# Reading the interface between a minibinder and DnaJ

DnaJ is a bacterial chaperone that works alongside Hsp70 to help other proteins fold. The site addressed here, on a portion of that protein, combines short strands with loops and offers aromatic side chains, scattered charges and exposed backbone.

Target sequence: MYITFNINPDPNFERAGDDLKTKVTIDLYTAVLGGEVTVNTLDGSVNLKVKPGTQNGTTVRLKGKGFPVYKKDGHFGDLFATYDVKLPTDLTDKQKELFEQLKNS

The starting binder, a 63-residue protein with two helices: MSPEELRRMYRFLRNFERNLERQLREAQGAPPERRERLRAELAEVRAEIAEVRAAMAEEERRS

Predicted structure:
Amino acid sequence: MYITFNINPDPNFERAGDDLKTKVTIDLYTAVLGGEVTVNTLDGSVNLKVKPGTQNGTTVRLKGKGFPVYKKDGHFGDLFATYDVKLPTDLTDKQKELFEQLKNS
Amino acid sequence: MSPEELRRMYRFLRNFERNLERQLREAQGAPPERRERLRAELAEVRAEIAEVRAAMAEEERRS
Repeated sequence: MYITFNINPDPNFERAGDDLKTKVTIDLYTAVLGGEVTVNTLDGSVNLKVKPGTQNGTTVRLKGKGFPVYKKDGHFGDLFATYDVKLPTDLTDKQKELFEQLKNS
Repeated sequence: MSPEELRRMYRFLRNFERNLERQLREAQGAPPERRERLRAELAEVRAEIAEVRAAMAEEERRS
């Protein structure tokens, strides 16, 4: 019997003045083939489209999802999300074979 | 600043406070510099929360 825990990990945020910075993990296949990723913000989430061939360290700007500017004008800074591409580490024999085929193509 | 804007700002700051507290728990094996930075940021956020809470209390007295 498998026990599945509901895991909803909060991202790490760093404050940069009025802006926030966070890392968004995407798998290798999403980075290479494209797809979508949901980015958590402090007040919810945003769904981002990932272009095929997205490089590790690519940063996207989420306007108005940063830190509030108290006492100035009620303005919010931006959230800067930087992709962290995760390489697979526990390959099956078949998966390893497929990667070898890609390497030699 | 309207009472609604103050409540929204308070919620945002409380969410950031919780995020920093979690980061500190996750950083128990991290270099001391990282932990000190997180503690300093948490202290600053808590001071901002206190300011917003005081502003909210003042708005309630005016209503």

Every structure and outcome below was computed rather than measured, with each substitution judged from a prediction of the interface. Substitutions were always made in the binder, and each round was compared with the best design so far.

## The Pro11 loop and the Phe67 patch

Round 1 changed asparagine 19 to serine, and the variant was predicted to bind far more weakly than the starting design. The binder's Asn19 had hydrogen-bonded to the backbone of target Pro11 and Phe13 and rested against Phe13. With serine, no reliable binding arrangement emerged. The shorter side chain probably could not bridge those backbone groups.

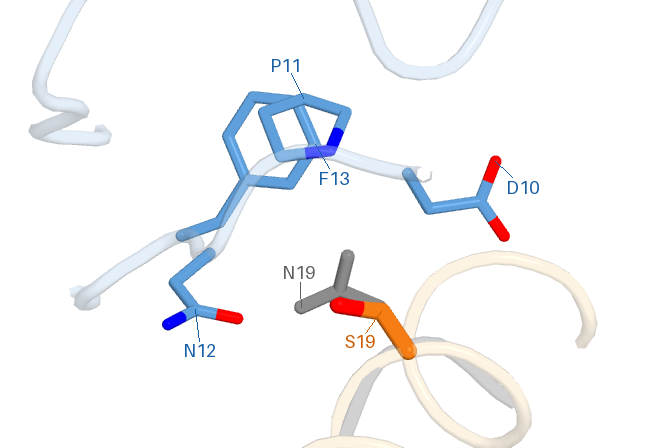
Asparagine 19 to serine, overlaid on the earlier pose near target Pro11 and Phe13, with the old side chain gray, the new one orange and target residues blue. Dashes in these pictures mark polar contacts in a single prediction; the text follows the consensus of the predictions, so the two can differ.

Round 2 changed leucine 13 to tyrosine and glutamate 48 to methionine. The variant behaved as an improved binder in the model, and both substitutions were kept. Leu13 had touched only target Phe67, whereas tyrosine also reached Pro68 and hydrogen-bonded to its backbone. Position 48 traded a salt bridge with target Arg15 for nonpolar contact with Phe67, while the binder's Glu44 picked up Arg15. Together, the pair plausibly covered the patch better without leaving that charge unpartnered.

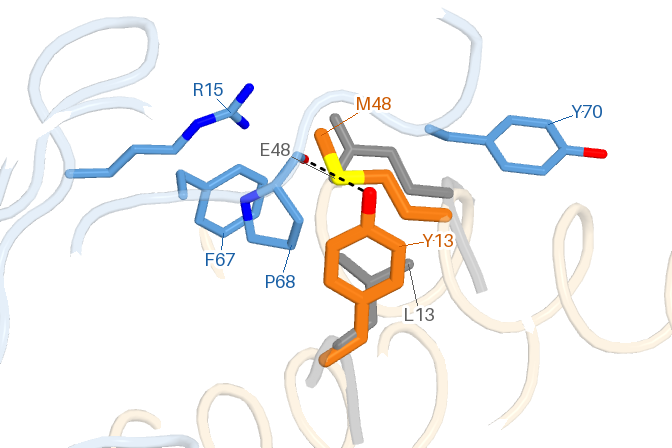
Leucine 13 to tyrosine and glutamate 48 to methionine, with target Arg15, Phe67, Pro68 and Tyr70.

Round 3, asparagine 19 to tyrosine with alanine 55 to isoleucine, was classed as strongly reducing predicted affinity. The model could not place this variant with confidence. Both new side chains were bulkier, so crowding was possible at the target's Pro11 loop or at its Tyr70, where Ala55 had sat. Tyrosine also lacked the amide that had bonded to the loop.

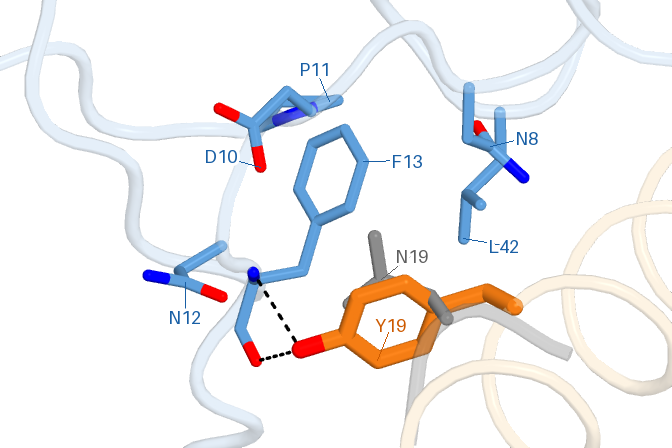
Asparagine 19 to tyrosine beside target Asp10, Pro11, Asn12 and Phe13.

When round 4 changed glutamate 44 to lysine and methionine 48 to phenylalanine, predicted binding weakened sharply. Again the pose was uncertain. Lysine put a positive charge where glutamate had paired with target Arg15, and a rigid ring may have fitted against target Phe67 less easily than flexible methionine. Either could have been responsible.

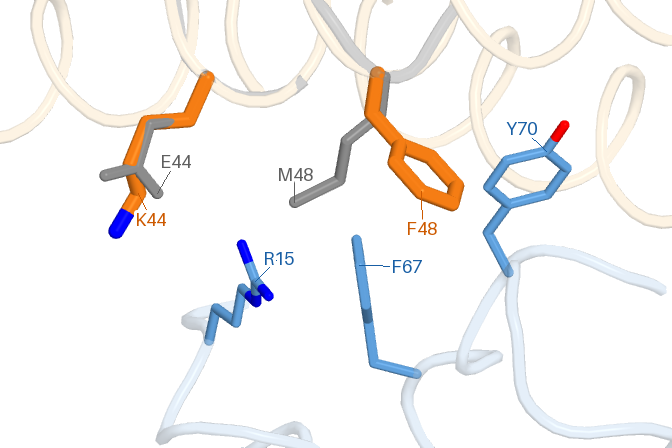
Glutamate 44 to lysine and methionine 48 to phenylalanine, overlaid on the earlier pose near target Arg15, Phe67 and Tyr70.

## The Leu42 surface and its surroundings

With phenylalanine 12 changed to isoleucine in round 5, the binder outperformed the best design so far in the prediction and replaced it. Isoleucine kept contact with target Leu42, Asp43, Pro68 and Phe76 but no longer reached Leu20 or Phe67. The binder's Asn15 also stopped packing against Leu42. These losses did not explain the gain, though a compact hydrophobic side chain may have let the helix settle more comfortably.

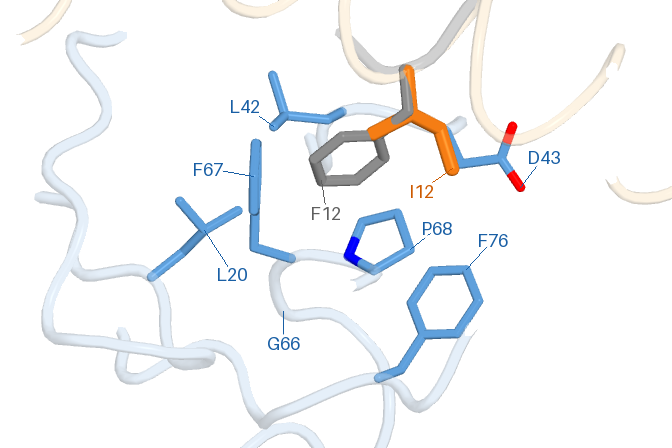
Phenylalanine 12 to isoleucine among target Leu42, Asp43, Pro68 and Phe76.

Round 6 changed arginine 22 to serine and glutamate 41 to serine, giving a variant expected to bind much more weakly. Arg22 had hydrogen-bonded to target Asn12 and the backbone of Asp10 and Pro11, but serine made no lasting contact. The binder shifted, and position 41 went from grazing target Arg15 to touching Phe5. Binder Tyr13 and Phe16 lost packing too, suggesting that the pair had loosened the whole interface.

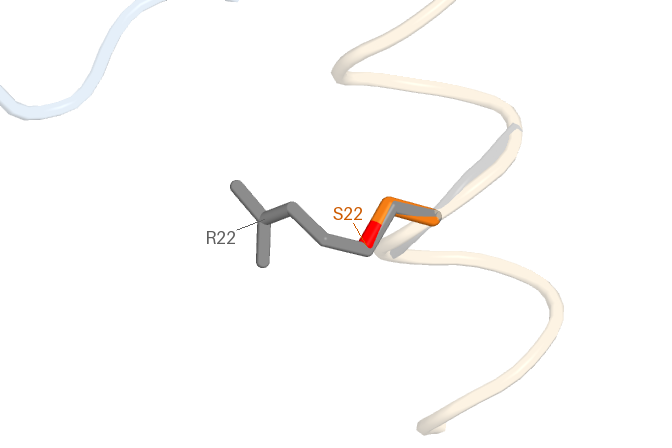
Arginine 22 to serine, with the old binder overlaid on the new pose and no target residue near enough to draw.

Round 7 changed isoleucine 12 to tryptophan and tyrosine 13 to phenylalanine, and the variant was modelled as a poorer binder. Tryptophan spread farther, reaching target Leu20, Gly66 and Phe67. Phenylalanine kept its packing but, without a hydroxyl, lost the hydrogen bonds that tyrosine had by then made to the backbone of target Pro68 and Tyr70. As in round 5, broader contact at position 12 did not accompany a better prediction.

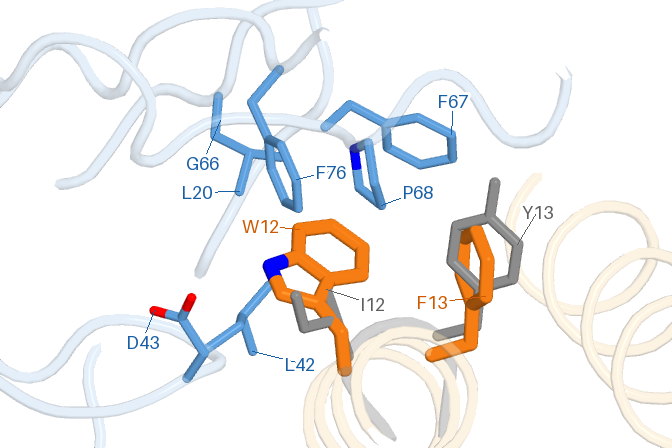
Isoleucine 12 to tryptophan and tyrosine 13 to phenylalanine, with target Leu20, Leu42, Phe67, Pro68 and Phe76.

## The outer loops

Round 8, methionine 1 to tryptophan with glutamine 23 to phenylalanine, fell in the strongly affinity-reducing class by prediction. Tryptophan retained contact with target Tyr70 and Asp73 and added a hydrogen bond to Asp73. Phenylalanine still touched target Asn12 but could not reproduce glutamine's bond to the Phe13 backbone. The binder's Asn19 also lost its bond to Pro11, so a weakened hold on that loop was a plausible cause.

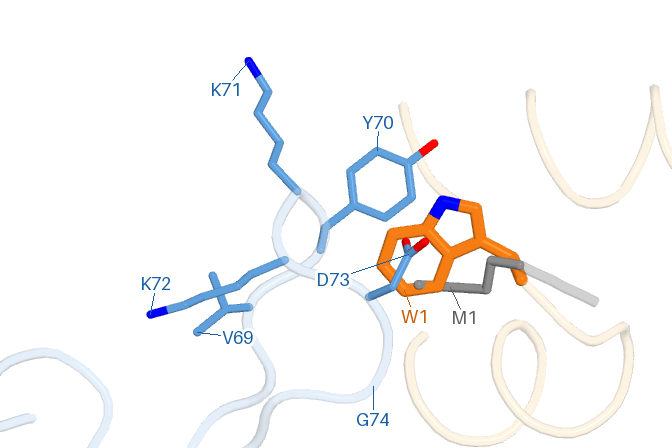
Methionine 1 to tryptophan near target Tyr70, Asp73 and Gly74.

Once round 9 changed leucine 20 to asparagine and arginine 22 to glutamine, computed binding dropped steeply. Leu20 had only brushed target Phe13, and neither new side chain held a stable target contact. Arginine's bonds to the loop disappeared, as did the bond from binder Asn19 to target Pro11. Glutamine probably lacked the necessary reach, although asparagine at 20 may also have destabilized the helix.

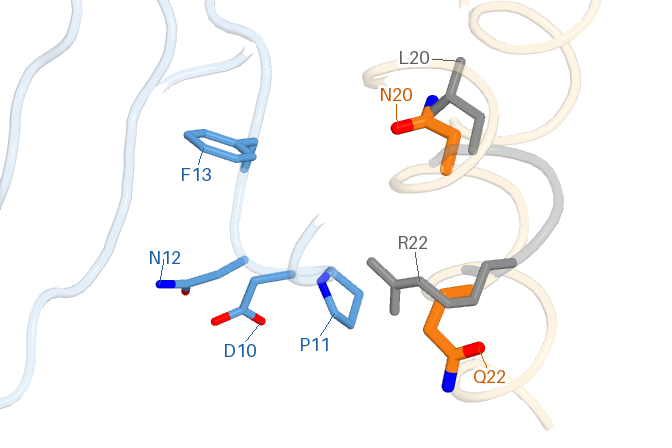
Leucine 20 to asparagine and arginine 22 to glutamine beside target Asp10, Pro11, Asn12 and Phe13.

## Around Arg15, Asp43 and Tyr70

With methionine 9 changed to isoleucine and phenylalanine 16 to tyrosine, the round 10 binder was predicted to surpass the best design so far, and both substitutions were carried forward. Isoleucine stayed on target Pro68 and Tyr70 while releasing Val69. Tyrosine preserved the ring's packing against target Phe13, Arg15, Leu42 and Phe67 and added a hydrogen bond to the Arg15 backbone. Binder Glu41 gained a salt bridge to Arg15, and Tyr13 gained packing on Tyr70. The new hydroxyl was an attractive explanation, but it was not tested alone.

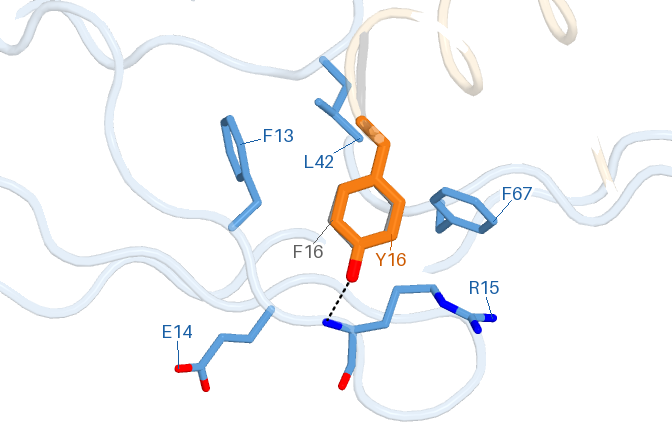
Phenylalanine 16 to tyrosine among target Phe13, Arg15, Leu42 and Phe67.

Round 11 changed arginine 8 to leucine and tyrosine 16 back to phenylalanine, and far weaker binding was predicted. No dependable pose was found. Arg8 had lain against target Phe76 and formed a salt bridge with Asp43, which leucine could not do. Because earlier designs had docked with Phe16, the missing hydroxyl alone seemed an unlikely explanation.

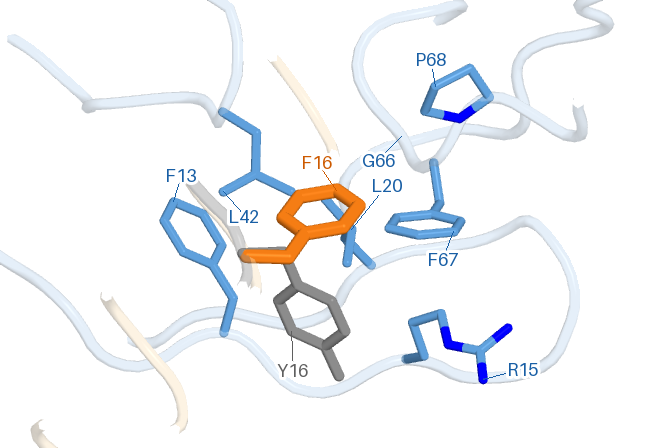
Tyrosine 16 to phenylalanine, overlaid on the earlier pose near target Phe13, Arg15, Leu42 and Phe67.

Round 12 changed leucine 6 to arginine and arginine 8 to isoleucine, and the variant acted as a severely compromised binder in the model. Arg6 kept contact with target Tyr70 and added a hydrogen bond to it, though binder Ala55 lost touch with that ring. Ile8 only skimmed target Asp43, giving up the salt bridge and the Phe76 contact. Alongside round 11, this suggested that position 8 benefited from arginine's length and charge.

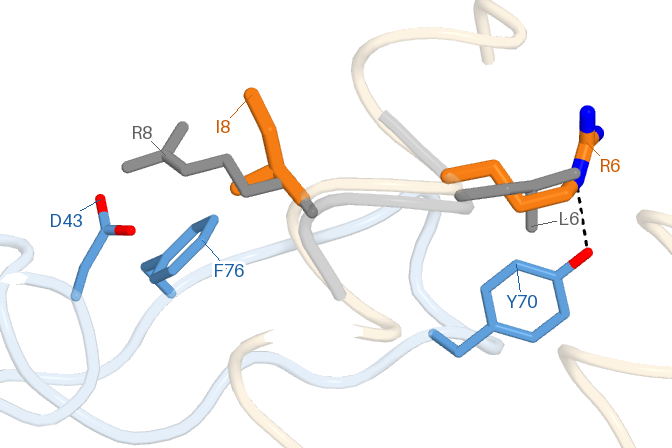
Leucine 6 to arginine and arginine 8 to isoleucine, with target Asp43, Tyr70 and Phe76.

Round 13, tyrosine 13 to phenylalanine with arginine 22 to serine, was classed as lowering predicted affinity. Phenylalanine lost the hydrogen bonds to the backbone of target Pro68 and Tyr70, and serine lost those to the Pro11 loop. Binder Leu6, Ile9 and position 13 itself all came away from Tyr70. Polar anchors on both sides of the site had gone, so their separate costs were unclear.

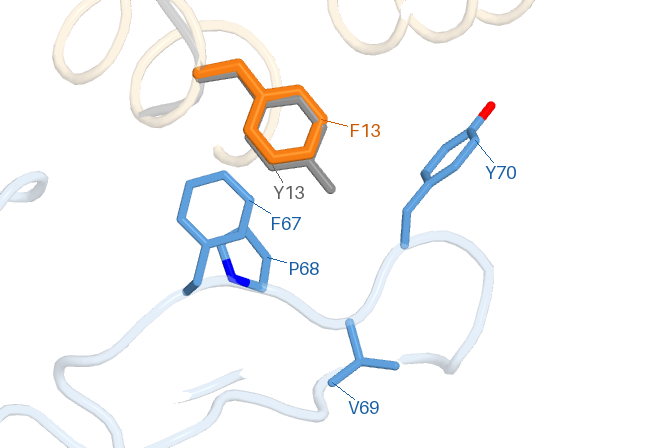
Tyrosine 13 to phenylalanine beside target Phe67, Pro68, Val69 and Tyr70.

When round 14 changed methionine 1 to leucine, predicted binding stayed about the same, and methionine was retained. Leucine touched target Tyr70 and Asp73, as methionine had, and added Gly74, while binder Ile9 slipped off Tyr70. This terminal position seemed to accept either nonpolar side chain.

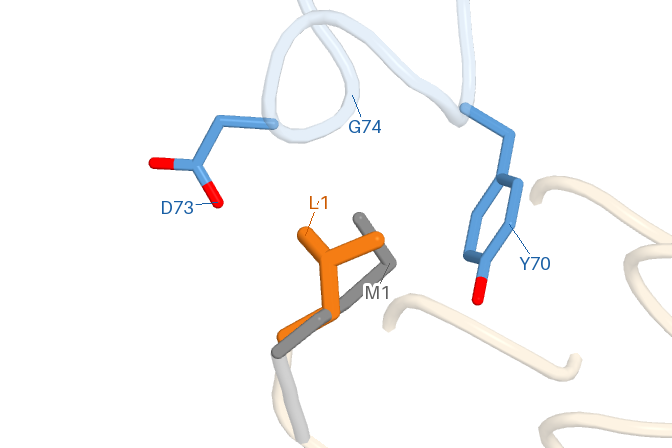
Methionine 1 to leucine near target Tyr70, Asp73 and Gly74.

## The centre of the site and its charged rim

With isoleucine 12 changed to asparagine and glutamate 41 to leucine, the round 15 binder fell far below the best design so far in predicted binding. Its placement was too uncertain to read contacts from. Asparagine brought a polar amide to the oily surface of target Leu42, Pro68 and Phe76, while leucine removed a charged partner of target Arg15. Both were plausible mismatches.

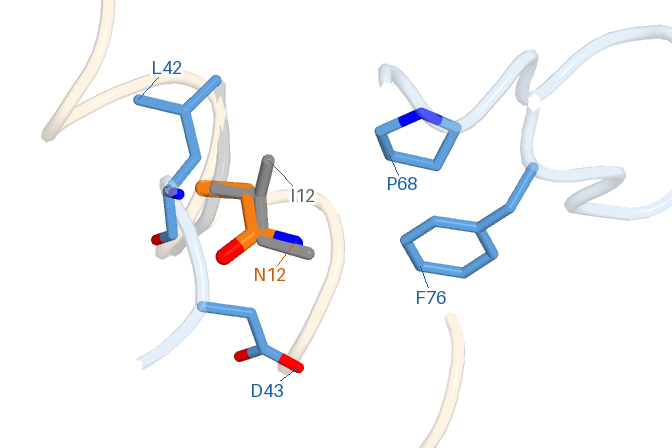
Isoleucine 12 to asparagine, overlaid on the earlier pose among target Leu42, Asp43, Pro68 and Phe76.

Round 16 changed tyrosine 16 to glutamine and asparagine 19 to isoleucine, and the variant was expected to show much weaker binding. Of tyrosine's target partners, glutamine kept only Phe67. Isoleucine made no backbone hydrogen bonds and scarcely met target Pro11, and binder Gln23 lost its bond to target Phe13. Central packing and loop recognition appeared to have suffered together.

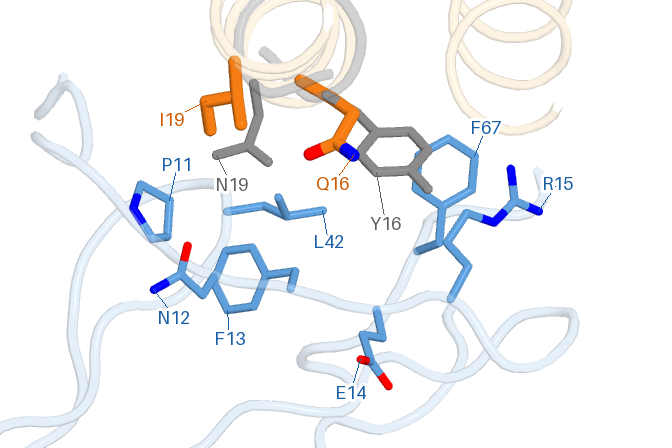
Tyrosine 16 to glutamine and asparagine 19 to isoleucine, with target Pro11, Phe13, Arg15, Leu42 and Phe67.

Round 17 changed glutamate 44 to glutamine. The variant was modelled as roughly equivalent to the best design so far and was not adopted. A hydrogen bond replaced the salt bridge to target Arg15. A neutral polar partner apparently sufficed, perhaps because binder Glu41 still supplied a negative charge nearby.

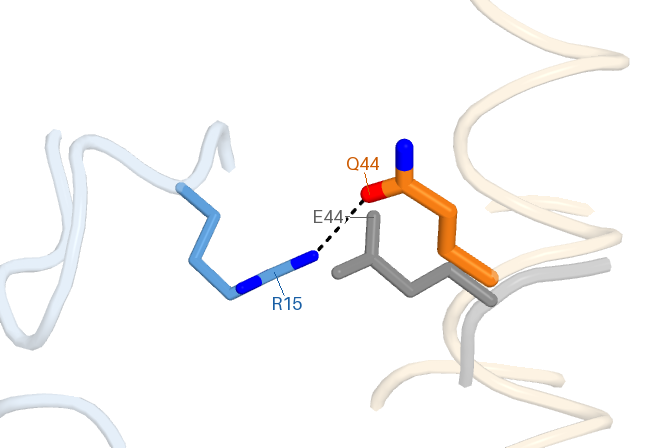
Glutamate 44 to glutamine beside target Arg15.

## What this target wants

The best design overall came from round 10 and carried Ile9, Ile12, Tyr13, Tyr16 and Met48. It was predicted to bind far better than the starting design, with a confidently modelled interface.

Final sequence: MSPEELRRIYRIYRNYERNLERQLREAQGAPPERRERLRAELAEVRAMIAEVRAAMAEEERRS

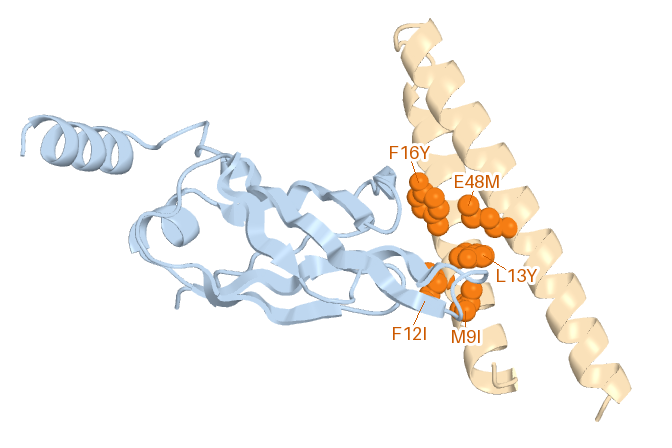
The whole final complex, with the target pale blue, the binder pale orange and side chains that differ from the start as orange spheres.

The predictions favored a hydrophobic centre secured by hydrogen bonds to the target's backbone. At binder position 12, compact isoleucine suited the surface formed by target Leu42, Pro68 and Phe76. The best combinations had tyrosines at 13 and 16, each packing its ring while bonding to backbone, with nonpolar residues at 9 and 48 covering the target's Phe67 to Tyr70 stretch.

Around that centre, the predictions favored binder Asn19, Arg22 and Gln23 along the target's Asp10 to Phe13 loop, Arg8 against target Asp43 and Phe76, and acidic or neutral polar partners for target Arg15. Positions 1 and 44 tolerated conservative changes.

The clearest change to avoid was shortening Asn19 to serine. Other warnings came from paired substitutions and were less certain: removing either arginine at 8 or 22, losing the tyrosine hydroxyls, making 23 aromatic, making 12 polar or very bulky, and placing a positive charge opposite target Arg15.